# Substitutions in a minibinder designed against PhnH

The starting design is a 64-residue helical minibinder modelled against PhnH, a protein of the bacterial phosphonate C-P lyase system.

Target sequence: MRAGLEDPVRDSQRIFRGVLEAMSRPGRIVSVAEAGAGLGPIHAAARAVCLALVDLETPLWLDEAARTPEVVELLRFHCGCPIVGEPGRACFALVADPARMPDLDAFDAGTAEYPDRSATVIVQASGLAEGAGRRLTGPGIAEATWLAAEGLPPRFWDRVRGNRARFPRGIDLLLTSGPRLAALPRSTRVEG

Starting design: MSKLEKLEERVESIIKKSPEVMKELSKYFIEIIKNVKDPFLQDKLIGMANDKLDRKVEKVIEKQ

Folding the sequences together gives this model.
Amino acid sequence: MRAGLEDPVRDSQRIFRGVLEAMSRPGRIVSVAEAGAGLGPIHAAARAVCLALVDLETPLWLDEAARTPEVVELLRFHCGCPIVGEPGRACFALVADPARMPDLDAFDAGTAEYPDRSATVIVQASGLAEGAGRRLTGPGIAEATWLAAEGLPPRFWDRVRGNRARFPRGIDLLLTSGPRLAALPRSTRVEG
Amino acid sequence: MSKLEKLEERVESIIKKSPEVMKELSKYFIEIIKNVKDPFLQDKLIGMANDKLDRKVEKVIEKQ
């Protein structure tokens, strides 16, 4: 059995605060885990988010790369979540291998009345950096900010723009790299 | 009462029952959520905060 959070109350609060900070200031990189705290194919940040936010009432979708025995065992034991076979049934999704990720419209975009029903999709990048890459604007960004994300499929940013075009419906993205993450909520515009 | 106001009251109640640890951990949630400019994202984050209070924070307080 794989260990969960060392101090579940304090650690889950700290992780959730990190997620809130990232969501409220899109493109800003936040550390939510210790370096090296990953498990098999999943990043330390992705593991941390799942352990803090996913439970028995939170259907989780895993891509093929994430669906290893040790990852499934961790999630079943510590989260108790339903692991669903279809992206559209998930509240949280984990994309360990973005090269094979579904189109973003495969996930639950929620409704304007129930935006909390939309999926939060975790996508594992090979690197994240502020101040370079794509120009971001929208709520939580004063004028503009810049985010580089490496290891993503060729049309990833086109798909993010397509997701924004569905506003006020859409999914919200958490991009991870090791212990760090940045958010791209549905309302964030990606330019360039 | 708005969803945000309900969350604020709930956090205040938790702080009152378990002051030191929970006050530090919880006070920043409300400030961050208040400043979210997107009302749809704000509603989602309020929901996430309530779920977390239901399942992880209140369970620990009851054990103490």

The binder's second and third helices lie along a target helix carrying Gln13, Phe16, Arg17, Leu20 and Met23. The loop joining them and the start of helix 3 reach the target surface around Pro139, Phe167 and Pro185.

All structures and effects on binding described here are computational judgments from a structure prediction model, not measurements. Each round tests a substitution in the best design so far.

## Round 1: F40H

Binder Phe40, early in helix 3, rests against target Ala112, Pro115, Phe167 and Pro168. With histidine there, the design ranks about the same, and phenylalanine stays. His40 retains the contacts with Phe167 and Pro168, which suggests that a smaller ring can cover the important part of this patch.

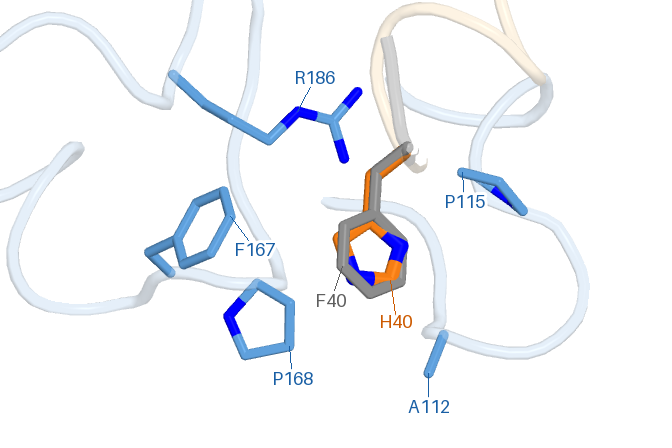
F40H, with the old side chain in gray, the new one in orange, and target residues including Pro115, Phe167 and Pro168 in blue. Each close-up shows one of several predicted models, with close polar atoms joined by dashes; the text follows the consensus of the predictions, so the two can differ.

## Round 2: K44Y

Tyrosine replaces binder Lys44, a helix 3 residue that forms a salt bridge with target Asp172 and hydrogen bonds with Ser118, Ala119 and Thr120, close to the like charge of Arg186. The predicted effect is negative, and the substitution is dropped. The variant cannot be placed reliably on the target; a rigid, bulky ring may not fit the space that lysine occupies.

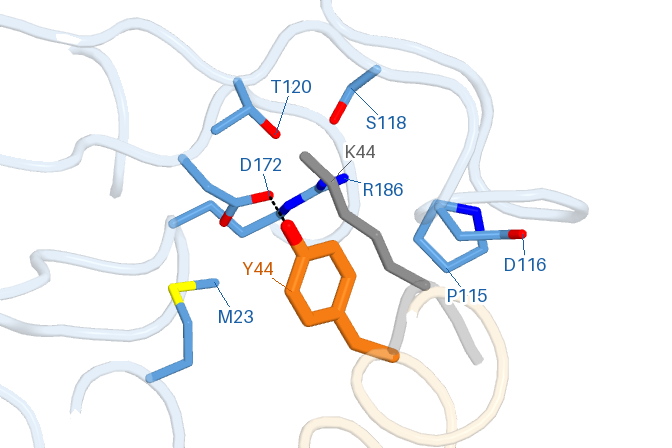
K44Y near target Asp116, Ser118, Thr120, Asp172 and Arg186.

## Round 3: L41I

Binder Leu41, in helix 3, touches target Met23 and Pro185. Its isomer isoleucine ranks worse and is not kept. No dependable binding geometry emerges, but because both residues are hydrophobic and equal in size, the position of the branch is a plausible cause.

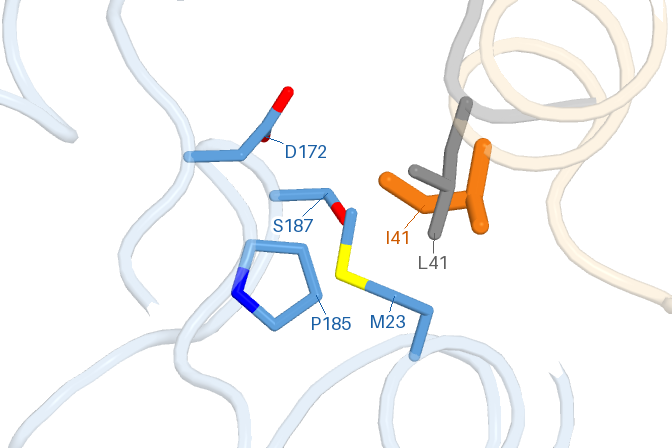
L41I beside target Met23, Asp172, Pro185 and Ser187.

## Round 4: L45R

Arginine takes the place of binder Leu45, which projects from helix 3 onto target Leu20 and Met23. The change is predicted to destabilize the complex and is discarded. The new contacts are uncertain, although pressing a charge against these nonpolar side chains is probably costly.

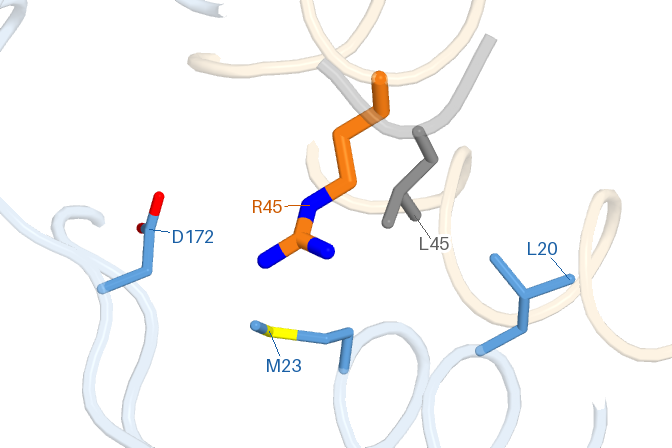
L45R, overlaid on the earlier design's pose, with target Leu20, Met23 and Asp172.

## Round 5: L45K

The same binder leucine, in contact with target Leu20 and Met23, becomes lysine. Predicted binding is weaker, so Leu45 remains. This variant also lacks a reliable placement, and the two results together suggest that the site offers a positive charge little in return for losing its surrounding water.

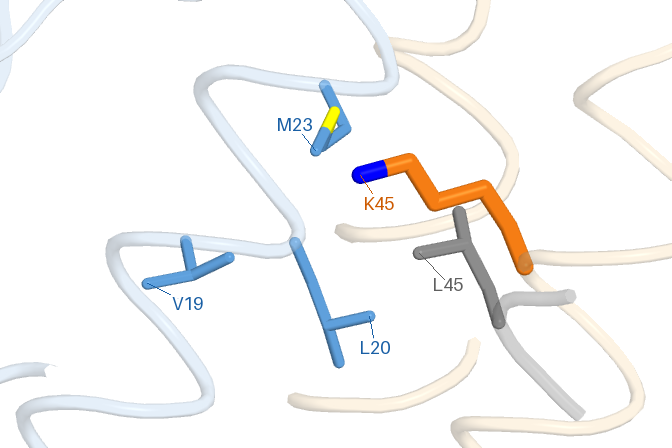
L45K, overlaid on the earlier design's pose, with target Val19, Leu20 and Met23.

## Round 6: D38M

Binder Asp38, in the loop before helix 3, lies against target Pro139 and Phe167 and hydrogen bonds to Ser187. Methionine here is computed to be unfavorable and is not adopted. Its position is unresolved, but it has no carboxylate to accept that hydrogen bond, which may contribute.

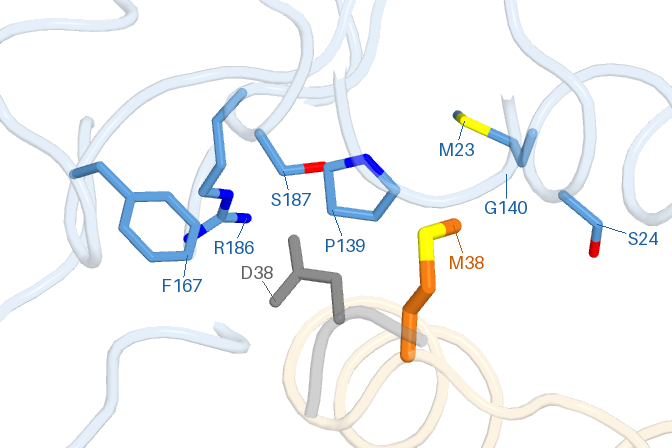
D38M among target Pro139, Gly140, Phe167 and Ser187.

## Round 7: M22S

Binder Met22, in the loop before helix 2, only grazes target Val9. The serine variant ranks better and becomes the best design so far. Ser22 has no consistent target partner. Elsewhere, binder Tyr28 gains a hydrogen bond to target Glu21, while binder Lys56 loses one to the backbone of target Ala52. These contacts do not clearly explain the gain; a small polar residue may simply suit the loop.

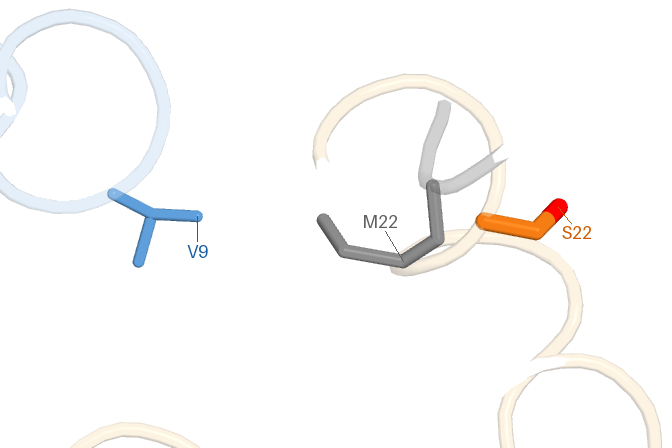
M22S next to target Val9.

## Round 8: K37F

Phenylalanine replaces binder Lys37, a loop residue in marginal contact with target Pro139. The predicted effect is negative, and lysine is retained. The modelled complex is too uncertain to show why, though a large hydrophobic group may be ill suited to this peripheral position.

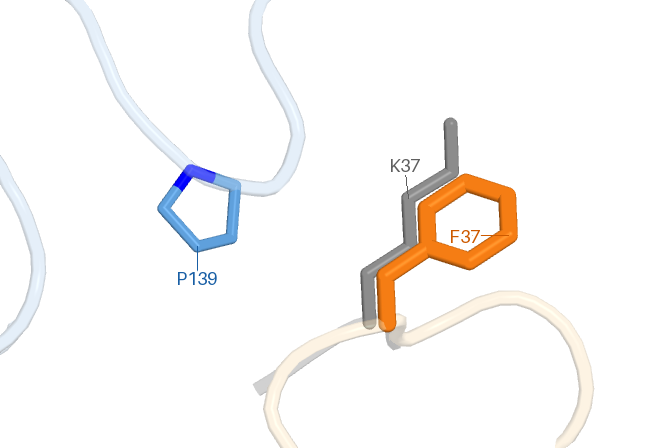
K37F next to target Pro139.

## Round 9: L25F

Binder Leu25, in helix 2, leans on target Gln13. Changing it to phenylalanine leaves the ranking essentially unchanged, and the substitution is not carried forward. Phe25 meets the same glutamine, so the extra hydrophobic bulk seems to add little.

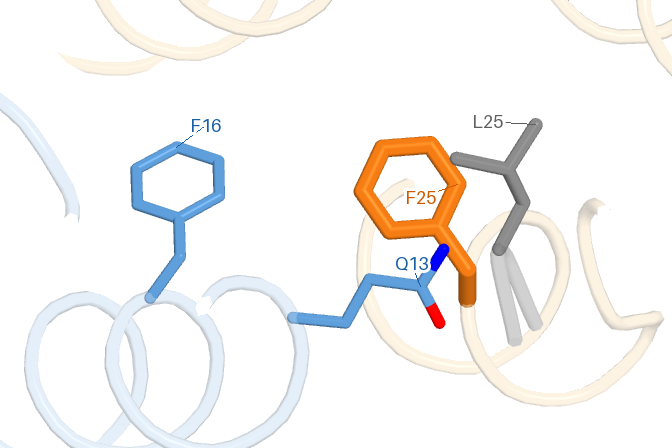
L25F with target Gln13 and Phe16.

## Round 10: F29L

Binder Phe29, in helix 2, spans target Gln13, Phe16, Arg17 and Leu20. With leucine in its place, predicted binding is weaker, and phenylalanine stays. Leu29 reaches only target Leu20, implying that the broad ring is needed to cover this stretch of helix.

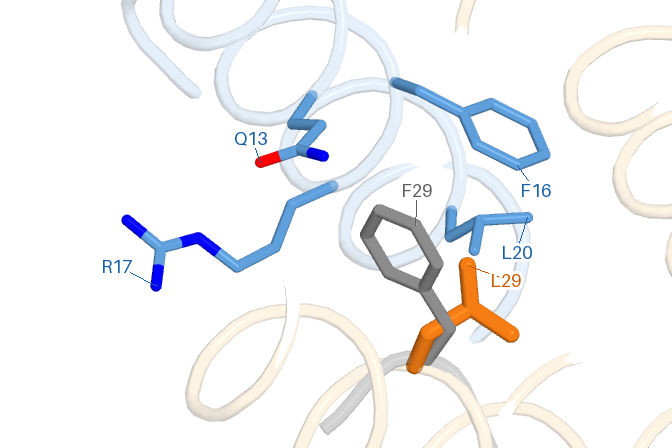
F29L facing target Gln13, Phe16, Arg17 and Leu20.

## Round 11: L25D

Binder Leu25, the neighbor of target Gln13, now becomes aspartate. This is predicted to stabilize the complex and is carried forward with M22S. Asp25 forms a salt bridge with target Arg17, and binder Ser26 and the backbone of Ser22 gain hydrogen bonds to target Gln13, although binder Lys52 loses its bond to target Ser12. Complementary charge appears to serve this polar patch better than either leucine or phenylalanine.

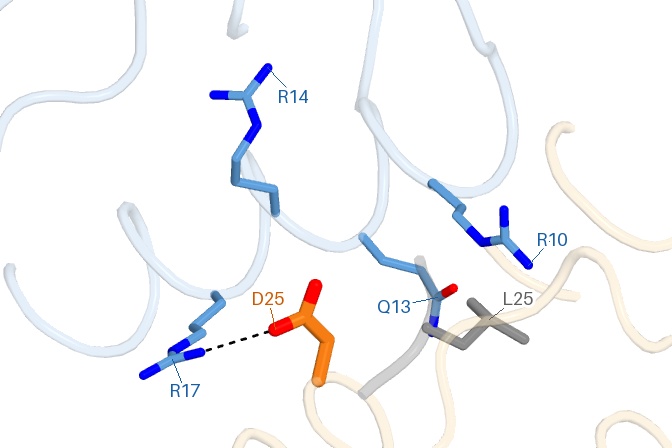
L25D, with the old binder overlaid on the new pose, near target Arg10, Gln13, Arg14 and Arg17.

## Round 12: S26I

Isoleucine replaces binder Ser26, which hydrogen bonds from helix 2 to target Gln13. The variant ranks worse and is set aside. Ile26 hardly reaches the glutamine, and the bond from the binder's Ser22 backbone to it also disappears. Contacts shift both ways along helix 3, but the lost polar network around Gln13 is the likelier cause.

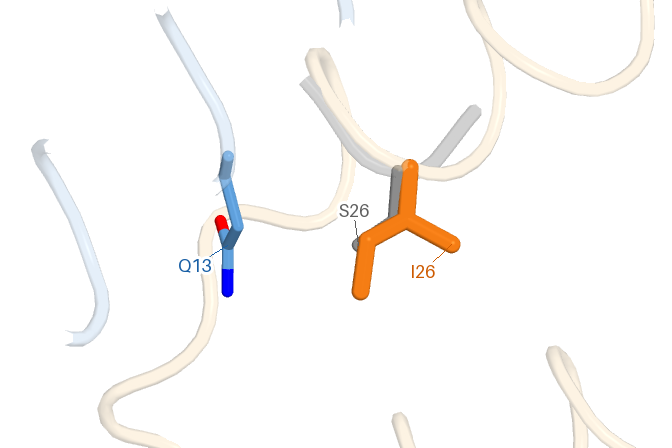
S26I beside target Gln13.

## Round 13: D43L

Binder Asp43, in helix 3, makes only glancing contact with target Asp116. Leucine is computed to be unfavorable here, so aspartate is kept. Leu43 touches target Pro115, but binder Lys52 loses contact with target Gln13, and binder Lys56 loses interactions with target Leu51 and Ala52. The local gain may come at the cost of how the rest of the helix sits.

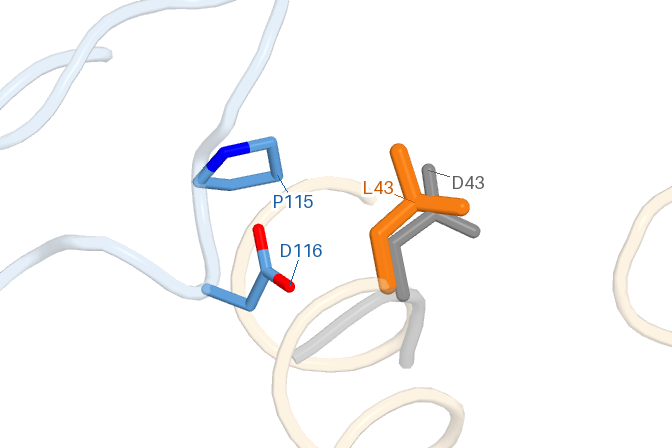
D43L with target Pro115 and Asp116.

## Round 14: A49V

Binder Ala49 points its methyl group from helix 3 at target Phe16. Substituting valine has a negative predicted effect, and alanine remains. Val49 touches both Phe16 and Leu20 of the target, yet binder Ser26, Ile32 and Ile33 lose their respective interactions with target Gln13, Glu21 and Leu20. The added bulk probably wedges helix 2 away.

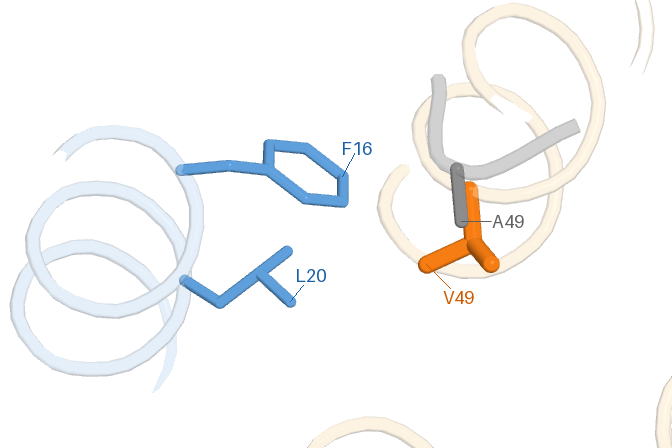
A49V against target Phe16 and Leu20.

## Round 15: K44L

Leucine replaces binder Lys44, which still pairs with target Asp172 and hydrogen bonds to Ser118, Ala119 and Thr120 near Arg186. The variant ranks far better and becomes the best design so far. Leu44 contacts target Met23, binder Phe40 now meets target Arg186, and binder Leu41 trades target Met23 for Pro139. The hydrogen bond from binder Asp38 to target Ser187 is lost.

The lysine's polar bonds may not have repaid the cost of burying its charge near an arginine. Tyrosine also removes that charge but ranks worse, so a compact aliphatic shape seems to matter too.

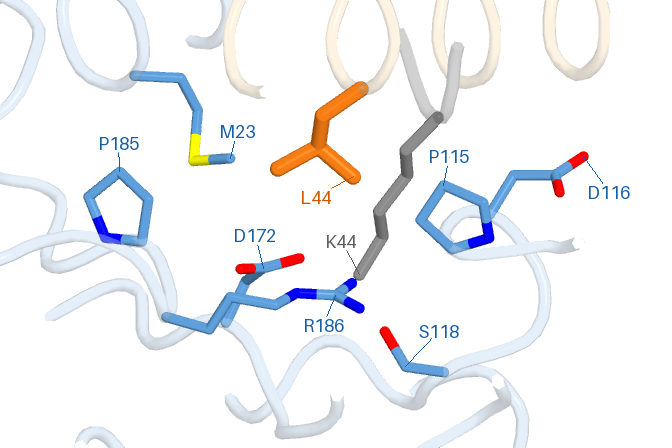
K44L surrounded by target Met23, Pro115, Asp116, Asp172 and Arg186.

## Round 16: K52F

Binder Lys52, in helix 3, at this stage hydrogen bonds to target Ser12 and lies along Phe16 and Leu53. With phenylalanine, predicted binding is stronger, and the substitution is kept. Phe52 gives up the hydrogen bond but keeps those neighbors and adds target Gln13. A ring likely fills this partly hydrophobic site better than a flexible, charged chain.

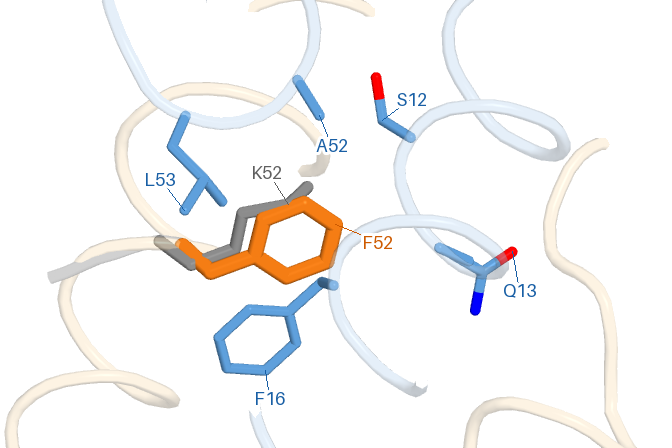
K52F among target Ser12, Gln13, Phe16, Ala52 and Leu53.

## Round 17: Y28W

Binder Tyr28, in helix 2, rests on target Arg17. The tryptophan variant ranks far worse and is rejected. No trustworthy arrangement of the complex is obtained, so crowding by the larger ring is only a possible explanation.

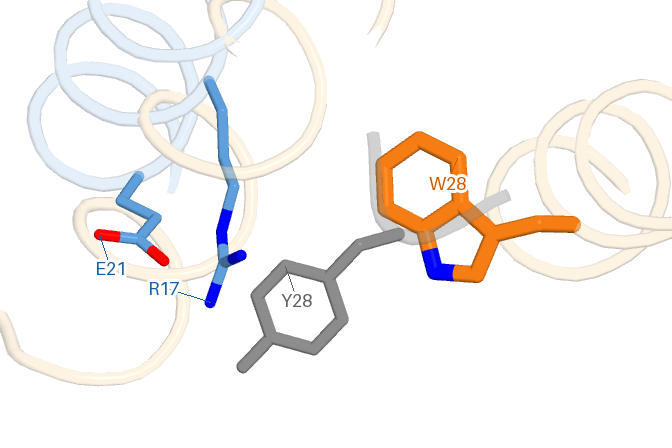
Y28W, overlaid on the earlier design's pose, with target Arg17 and Glu21.

## Round 18: Y28G

Glycine replaces binder Tyr28, removing the side chain that lies on target Arg17. The predicted effect is positive, and the change is adopted. Gly28 itself has little contact with the arginine, but binder Asp25 and Phe29 now settle against it, and Phe29 also meets target Gln13. Removing bulk may let helix 2 approach more closely, outweighing glycine's usual cost in a helix and fitting the result with tryptophan.

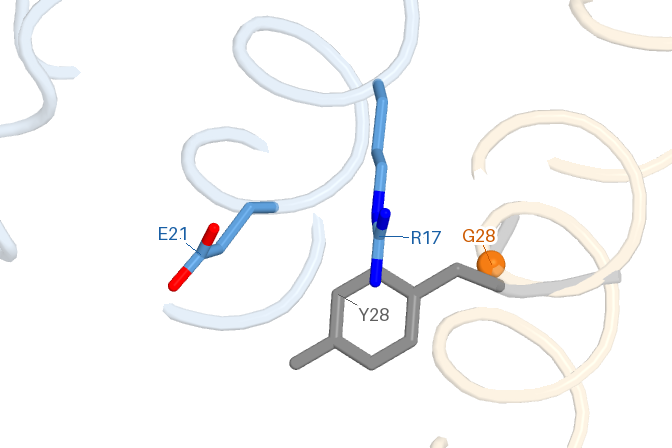
Y28G with target Arg17 and Glu21.

## M22S/L25D/Y28G/K44L/K52F

The best design overall combines these substitutions. It ranks far better than the starting design, and its interface is predicted with confidence.

Final design: MSKLEKLEERVESIIKKSPEVSKEDSKGFIEIIKNVKDPFLQDLLIGMANDFLDRKVEKVIEKQ

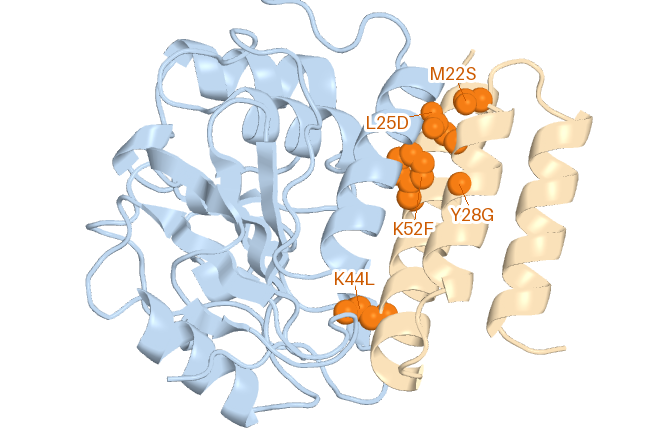
The whole final complex, with the target in pale blue, the binder in pale orange and the side chains changed by M22S/L25D/Y28G/K44L/K52F as orange spheres.

## What PhnH wants from a binder

The predictions favor a hydrophobic center over target Phe16, Leu20 and Met23, built from phenylalanines at binder positions 29 and 52, leucine at 45 and a small alanine at 49. Beside it they favor leucines at 41 and 44, with Leu44 giving the largest single gain and lying against target Pro115 in the final model. Binder position 40 accepts either phenylalanine or histidine.

Around target Gln13 and Arg17, the preferred binder residues are small or polar: serines at 22 and 26, aspartate at 25 for the salt bridge, and glycine at 28.

The predictions disfavor positive charge at binder positions 44 and 45, large rings at 28 and 44, beta-branched residues at 26, 41 and 49, and the hydrophobic replacements tried for Lys37, Asp38 and Asp43.